A tryptophan in a loop, just ahead of a Cys-Pro-Asp-Cys motif, was the most distinctive residue of the site on the target, a thioredoxin domain-containing protein from Dikarya. The binder was an antibody Fv, with heavy (HC) and light (LC) variable domains. All structures and changes in binding described here came from computation, and none was observed in an experiment.

Target sequence: MPLIEKSYPAIMSAIKGSSLPKTSFLVFYSSIVDGKMWCPDCVDVEPSVREAFDGAEKPEAMLFYVGKKEEWRTPENVARVDWNVRGIPTVIKLEEGKETARVTETEILDKGKWQAFLKN

Starting design: VH: QVQLQESGPGLVAPSQSLSITCTVSGFSLTKDQVNWVRQPPGKGLEWLGMIHKEGWTYYNSALKSRLSISKDNSKSQVFLKMNSLHTDDTARYYCARAKRKKMDYWGQGTTLTVSS VL: DIVLTQSPASLSASVGETVTITCRASGNLKKLVAWYQQKQGKSPQLLVYYASNLADGVPSRFSGSGSGTQYSLKINSLQPEDFGSYYCQHPSSSSSTFGGGTKLEIK

The predicted pose of the binder on its target:
Amino acid sequence: MPLIEKSYPAIMSAIKGSSLPKTSFLVFYSSIVDGKMWCPDCVDVEPSVREAFDGAEKPEAMLFYVGKKEEWRTPENVARVDWNVRGIPTVIKLEEGKETARVTETEILDKGKWQAFLKN
Amino acid sequence: QVQLQESGPGLVAPSQSLSITCTVSGFSLTKDQVNWVRQPPGKGLEWLGMIHKEGWTYYNSALKSRLSISKDNSKSQVFLKMNSLHTDDTARYYCARAKRKKMDYWGQGTTLTVSS
Amino acid sequence: DIVLTQSPASLSASVGETVTITCRASGNLKKLVAWYQQKQGKSPQLLVYYASNLADGVPSRFSGSGSGTQYSLKINSLQPEDFGSYYCQHPSSSSSTFGGGTKLEIK
Repeated sequence: MPLIEKSYPAIMSAIKGSSLPKTSFLVFYSSIVDGKMWCPDCVDVEPSVREAFDGAEKPEAMLFYVGKKEEWRTPENVARVDWNVRGIPTVIKLEEGKETARVTETEILDKGKWQAFLKN
Repeated sequence: QVQLQESGPGLVAPSQSLSITCTVSGFSLTKDQVNWVRQPPGKGLEWLGMIHKEGWTYYNSALKSRLSISKDNSKSQVFLKMNSLHTDDTARYYCARAKRKKMDYWGQGTTLTVSS
Repeated sequence: DIVLTQSPASLSASVGETVTITCRASGNLKKLVAWYQQKQGKSPQLLVYYASNLADGVPSRFSGSGSGTQYSLKINSLQPEDFGSYYCQHPSSSSSTFGGGTKLEIK
């Protein structure tokens, strides 16, 4: 499937409604400002994340933009409150809607750790 | 083959401004980031700042008021400017490519002497 | 800002010895640590990235390790070409920091 943005309600509905494949992923990025993500780390991992999830034969992944800098900084941000996301980029693996693993920038950039995370 | 080469004025008087050019080849400034690092004689490495592939700039907080980094993607050049030079700014100045948070290629460096 | 404290500042050793250089951080580096070698009069060269990965062409006698706030570079069976200065480094999204350096000299 193409890797496209989903709203937070759509993500939670998919998780609760059991409409996801057995294995699926959540991708947390900074929001787009002036045509590009404002977080340089998110920009740096984007090619690896796109290679992993963008395509008909790729695993199911849902993309969520956490907001502009000020929105990301608030402790009430849904990514922080509901998913304990403490840094971006973060990718969370779901098995039957439940988190089983997560990786951040360093693991995504490390090809061996990234491939191991995707396989599991 | 990735290469970086710094060129600068060599000798500058105090209170003047420094301008150093980093000319790169073997990679695109639209795909990889460039860092500036200096080394005073007999001392360690000091990070000065960087320019991201998207054009964002970041600076050493202690020097931020005096530094400016820019680039020309079409000319494969990155520019470092430093105002209000002191004799303490005497150092070898390097540019280095960063890819995936690694400074994997460095220029040979250019020496700046700030003579009182 | 993250501060990196490298130790020792200088070290004398003989060819064939094993040495360890440490880098202590003021905050969790999440293994975003690189090590550079600088020979006299030359530019720095990348040895290790992500705390423990060897850069291409670096001999296996070099190894990096660590987590959290403490990281090390180990050099087994020193060779004559290993003498010089060593620096740890932590990049972030908006900055970078180097340790103060370790000068490794021949005894």

Residues are numbered sequentially along each chain, not by an antibody scheme, and those without an HC or LC label belong to the target. The site comprised loop residues Lys36, Met37, Trp38, Thr104 and Asp110, and helical residues Pro40, Asp41, Val43, Asp44, Glu105, Thr106, Leu109 and Lys113. The starting design, which could not be placed reliably on the target, served as the first working design.

## Mutant 1: HC 100

With HC arginine 100 to leucine included, the binder was predicted to underperform the working design. This swap in CDR-H3 replaced a long, positive side chain with a hydrophobic one. Neither version had a dependable pose, so no contacts could explain the decline, and the swap was not kept.

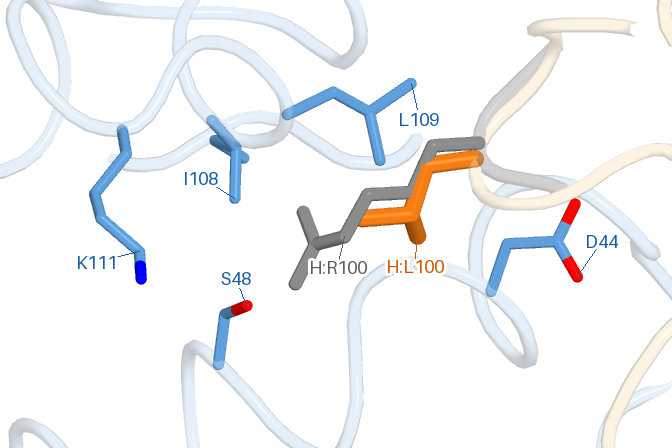
HC arginine 100 to leucine near target Asp44 and Leu109, with the old side chain in gray, the new one in orange and target residues in blue. Only one of the repeated predictions is pictured each time, with dashes for its possible hydrogen bonds; the text counts only contacts that most of the models share.

## Mutant 2: HC 100, LC 31 and LC 95

Combining HC arginine 100 to leucine, LC lysine 31 to asparagine and LC serine 95 to glutamine seemed to help predicted binding greatly. A well-defined complex emerged, with HC Leu100 resting against Asp44 and Leu109, the latter a natural hydrophobic partner. LC Asn31 in CDR-L1 grazed Thr106 and Lys113, while LC Gln95 in CDR-L3 made no lasting contact.

Because the leucine had not helped alone, one or both LC swaps were evidently needed. Removing a positive charge near Lys113 may have eased repulsion, but no swap could be credited individually. All three entered the working design.

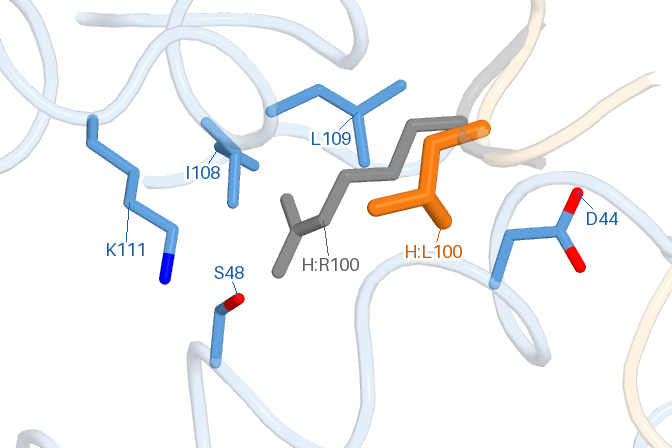
HC arginine 100 to leucine, shown with target Asp44, Ser48, Ile108, Leu109 and Lys111.

## Mutant 3: HC 53

When the binder took on HC lysine 53 to arginine, its predicted engagement with the target was enhanced. The CDR-H2 lysine had only brushed Val43 and Asp44, whereas arginine formed a salt bridge with Asp44 and a hydrogen bond to the Val43 backbone. Its broad guanidinium group probably reached both partners more easily. Elsewhere, LC Asn53 gained a hydrogen bond to Asp110. The swap was carried forward.

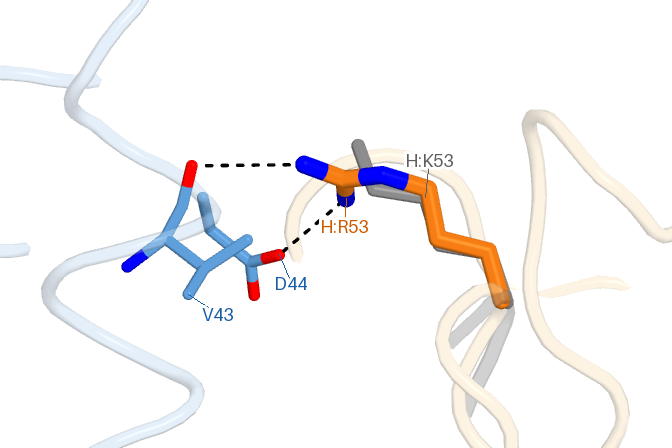
HC lysine 53 to arginine, shown with target Val43 and Asp44.

## Mutant 4: HC 54, HC 56 and HC 100

The mutant carrying HC glutamate 54 to aspartate, HC tryptophan 56 to tyrosine and HC leucine 100 to alanine performed far worse than the working design in the predictions. In CDR-H2, HC Glu54 had lain against Lys36, forming a salt bridge and a backbone hydrogen bond, and HC Trp56 had covered Lys36, Pro40 and Val43. HC Leu100 had met Leu109.

The mutant had no reliable pose. Every replacement was smaller, suggesting lost reach and packing, although the three effects could not be separated. None was retained.

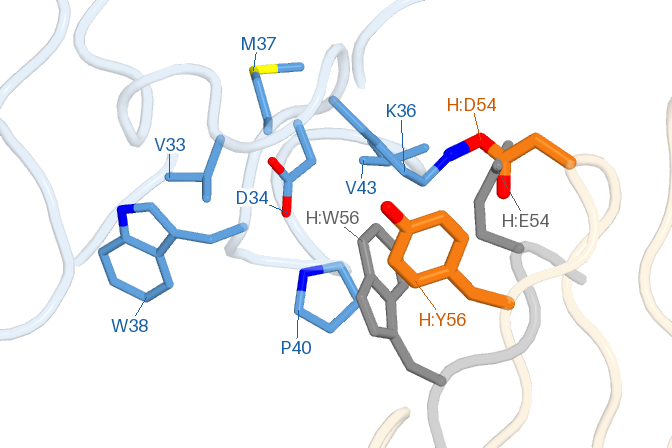
HC tryptophan 56 to tyrosine and HC glutamate 54 to aspartate, shown with target residues including Lys36, Trp38, Pro40 and Val43.

## Mutant 5: HC 52, HC 53 and LC 50

When HC histidine 52 to phenylalanine, HC arginine 53 to asparagine and LC tyrosine 50 to aspartate were applied, predicted binding went down sharply. HC His52 had sat against Pro40 and hydrogen-bonded to Asp44, the salt-bridge partner of HC Arg53. LC Tyr50, in CDR-L2, had lain across Thr106, Leu109 and Asp110.

The complex was no longer well defined. Phenylalanine cannot supply that hydrogen bond, asparagine has no charge, and aspartate would bring a negative charge near Asp110. Any of these could have contributed, and all were discarded.

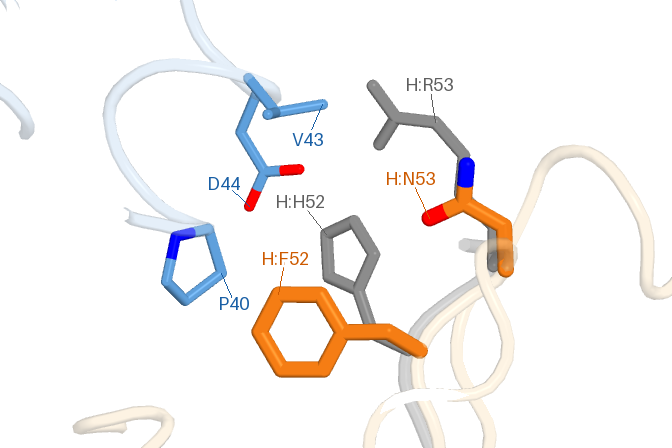
HC histidine 52 to phenylalanine and HC arginine 53 to asparagine, overlaid on the earlier design's pose with target Pro40, Val43 and Asp44.

## Mutant 6: HC 33

For the HC glutamine 33 to aspartate mutant, predicted affinity rose relative to the working design. The CDR-H1 glutamine had made only marginal contact with Asp44, and the aspartate put a second negative charge close to it, which is ordinarily unfavorable. However, HC Lys101 in CDR-H3 gained a salt bridge with Asp44. The new aspartate may have helped position that lysine, outweighing the repulsion. This mutant became the working design.

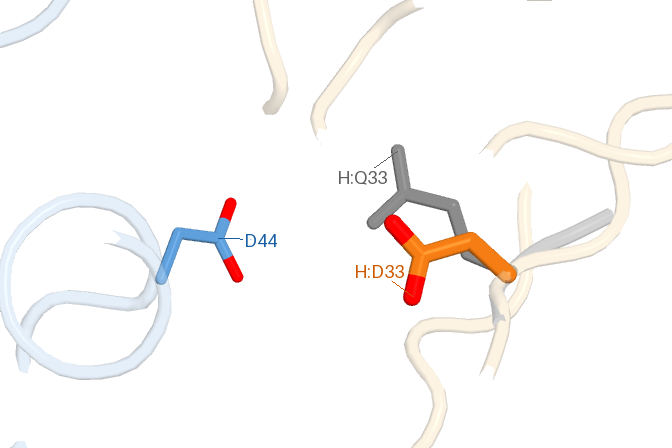
HC glutamine 33 to aspartate, shown with target Asp44.

## Mutant 7: LC 50

With LC tyrosine 50 to valine included, the binder was expected to fall far short of the working design. The tyrosine had spanned Thr106, Leu109 and Asp110, and with valine the binder could not be placed with confidence. Valine is hydrophobic but short, so this patch probably needed the reach and flat surface of the ring. Tyrosine was kept.

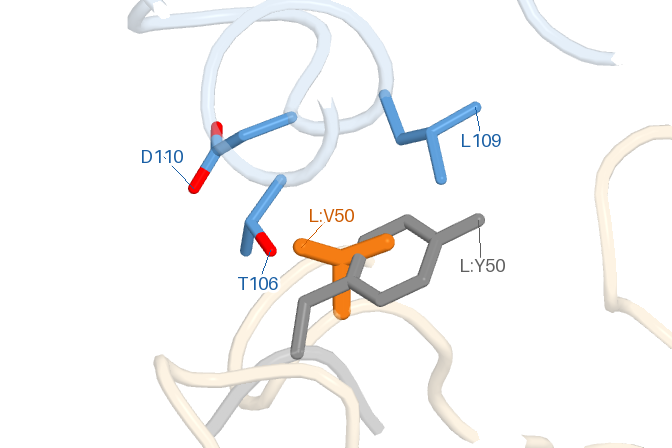
LC tyrosine 50 to valine, shown with target Thr106, Leu109 and Asp110.

## Mutant 8: HC 53, LC 32 and LC 50

Together, HC arginine 53 to glutamine, LC leucine 32 to phenylalanine and LC tyrosine 50 to valine seemed to hurt predicted binding severely. No dependable pose remained. Glutamine could not reproduce the HC Arg53 salt bridge with Asp44, and phenylalanine added bulk where LC Leu32 in CDR-L1 had lightly touched Glu105 and Thr106. Since LC Val50 had caused a large loss alone, the result said little about the other two swaps. The set was dropped.

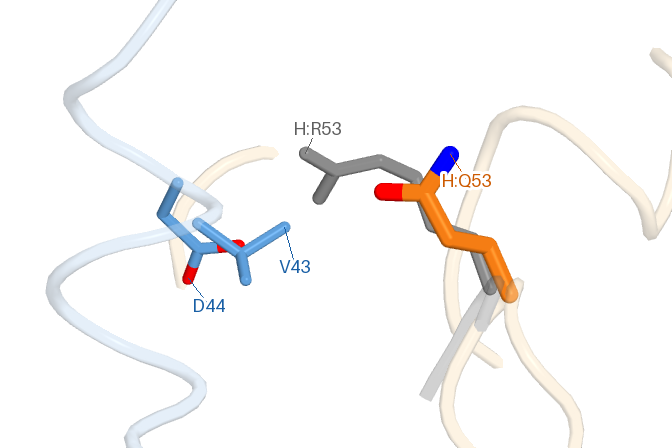
HC arginine 53 to glutamine, overlaid on the earlier design's pose with target Val43 and Asp44.

## Mutant 9: HC 100, LC 53 and LC 93

When the binder took on HC leucine 100 to isoleucine, LC asparagine 53 to arginine and LC serine 93 to glycine, its modelled engagement was greatly impaired. HC Leu100 had rested on Asp44 and Leu109, LC Asn53 in CDR-L2 had hydrogen-bonded to Asp110, and LC Ser93 in CDR-L3 to Asp41.

The mutant's placement was uncertain. Glycine removed a hydroxyl, isoleucine moved a branch toward the backbone, and arginine may have been too long despite its complementary charge. The cause was not isolated, and the working design stood.

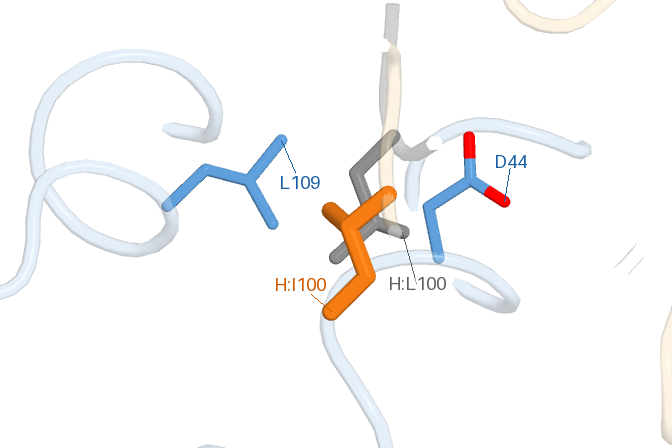
HC leucine 100 to isoleucine, shown with target Asp44 and Leu109.

## Mutant 10: LC 32

The LC leucine 32 to isoleucine mutant was computed to perform far worse against the target than the working design. The leucine had only skimmed Glu105 and Thr106, yet its isomer left the binder without a reliable pose. Such light contacts did not explain the loss, though branching nearer the backbone might have disturbed the loop or its neighbors. Leucine was retained.

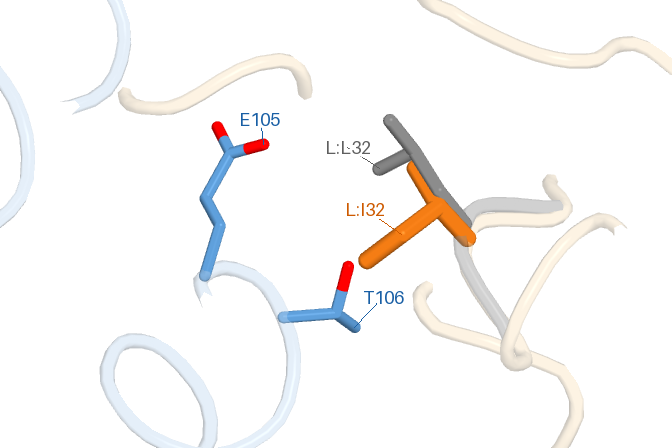
LC leucine 32 to isoleucine, overlaid on the earlier design's pose with target Glu105 and Thr106.

## Mutant 11: HC 58

When HC tyrosine 58 to histidine was applied, predicted binding went down. The CDR-H2 tyrosine had leaned on Pro40, which histidine scarcely reached. Proline rings pair well with aromatic faces, and the smaller, more polar imidazole probably offered less surface. The swap was not adopted.

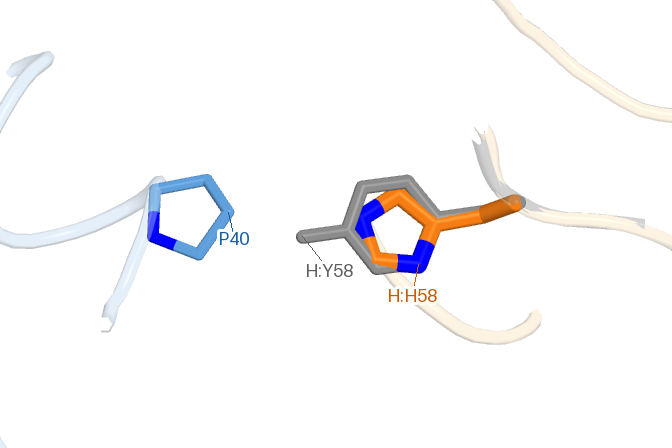
HC tyrosine 58 to histidine, shown with target Pro40.

## Mutant 12: HC 100

For the HC leucine 100 to tyrosine mutant, computed affinity fell relative to the working design. Both side chains lay against Asp44 and Leu109, so the contacts alone did not account for the difference. The larger, rigid ring may have fitted that space less well. Leucine stayed in place.

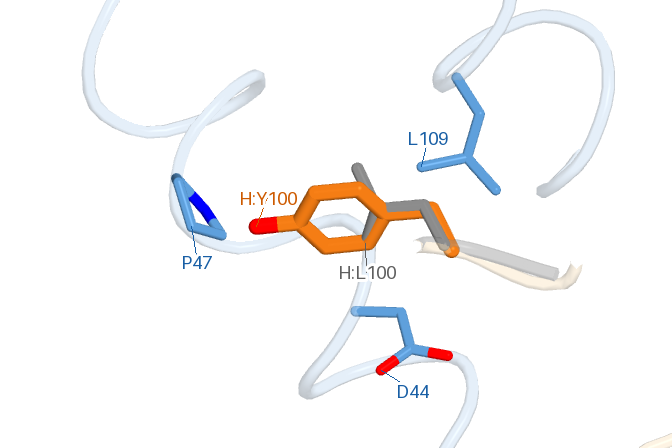
HC leucine 100 to tyrosine, shown with target Asp44, Pro47 and Leu109.

## Mutant 13: HC 53, HC 54 and HC 100

With HC arginine 53 to lysine, HC glutamate 54 to leucine and HC leucine 100 to lysine included, the binder was predicted to trail the working design. HC Lys53 preserved the salt bridge with Asp44. HC Leu54 kept the backbone hydrogen bond and packing at Lys36 and added contact with Val43, but gave up the salt bridge. HC Lys100 still met Leu109 but no longer Asp44, and LC Lys30 lost its backbone hydrogen bond to Thr106.

The decline plausibly reflected several of these changes together, and no swap was carried forward.

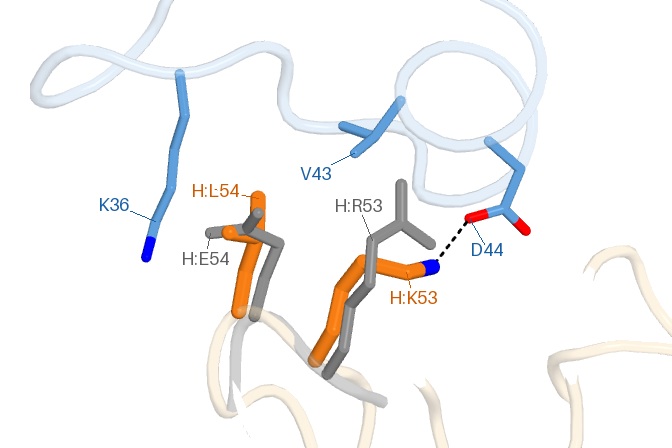
HC glutamate 54 to leucine and HC arginine 53 to lysine, shown with target Lys36, Val43 and Asp44.

## Mutant 14: HC 54, HC 56 and LC 32

The combination of HC glutamate 54 to glutamine, HC tryptophan 56 to tyrosine and LC leucine 32 to phenylalanine appeared to hurt predicted binding greatly. The pose became unreliable. Glutamine removed the charge that had paired with Lys36, tyrosine offered less surface for Lys36, Pro40 and Val43, and phenylalanine enlarged the residue beside Glu105 and Thr106.

Mutant 13 had held its pose without the Lys36 salt bridge, which cast more suspicion on the two aromatic swaps, though neither was tested alone. All three were rejected.

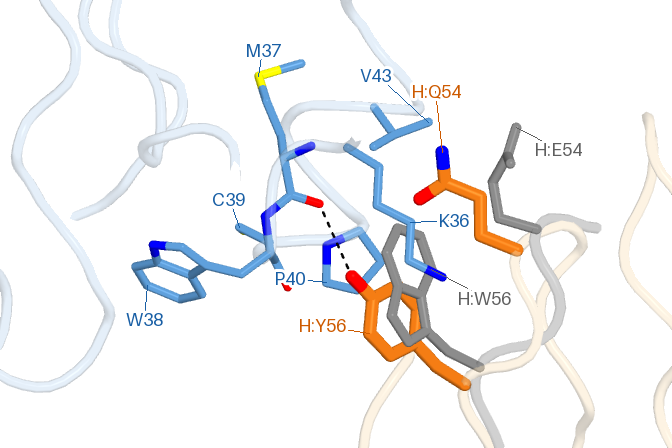
HC tryptophan 56 to tyrosine and HC glutamate 54 to glutamine, shown with target residues including Lys36, Trp38, Pro40 and Val43.

## Overall result

Mutant 6 was the best design, with a confidently modelled interface and far better predicted binding than the start. It carried HC Asp33, HC Arg53, HC Leu100, LC Asn31 and LC Gln95.

Final design: VH: QVQLQESGPGLVAPSQSLSITCTVSGFSLTKDDVNWVRQPPGKGLEWLGMIHREGWTYYNSALKSRLSISKDNSKSQVFLKMNSLHTDDTARYYCARAKLKKMDYWGQGTTLTVSS VL: DIVLTQSPASLSASVGETVTITCRASGNLKNLVAWYQQKQGKSPQLLVYYASNLADGVPSRFSGSGSGTQYSLKINSLQPEDFGSYYCQHPSSSQSTFGGGTKLEIK

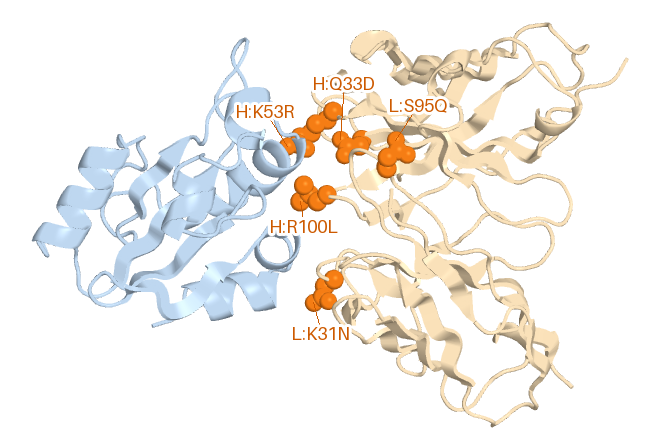
The final complex, with the target in pale blue, the binder in pale orange and side chains that differ from the start as orange spheres.

The predictions favored positive charges and hydrogen-bond donors facing the target's acidic residues. Asp44 was central, engaging HC His52, HC Arg53 and HC Lys101, and that lysine also paired with Asp41 and Glu105. LC Ser93 and LC Asn53 supplied hydrogen bonds to Asp41 and Asp110. Acidic residues had a place at HC 54, opposite Lys36, and at HC 33, where the benefit was probably indirect.

The nonpolar surfaces favored large aromatics, with HC Trp56 and HC Tyr58 at Pro40 and LC Tyr50 across Thr106 and Leu109, alongside leucine at HC 100. The clearest things to avoid were smaller side chains at LC 50 or HC 58, tyrosine at HC 100 and isoleucine at LC 32, where even a conservative swap at a light contact carried a large predicted cost.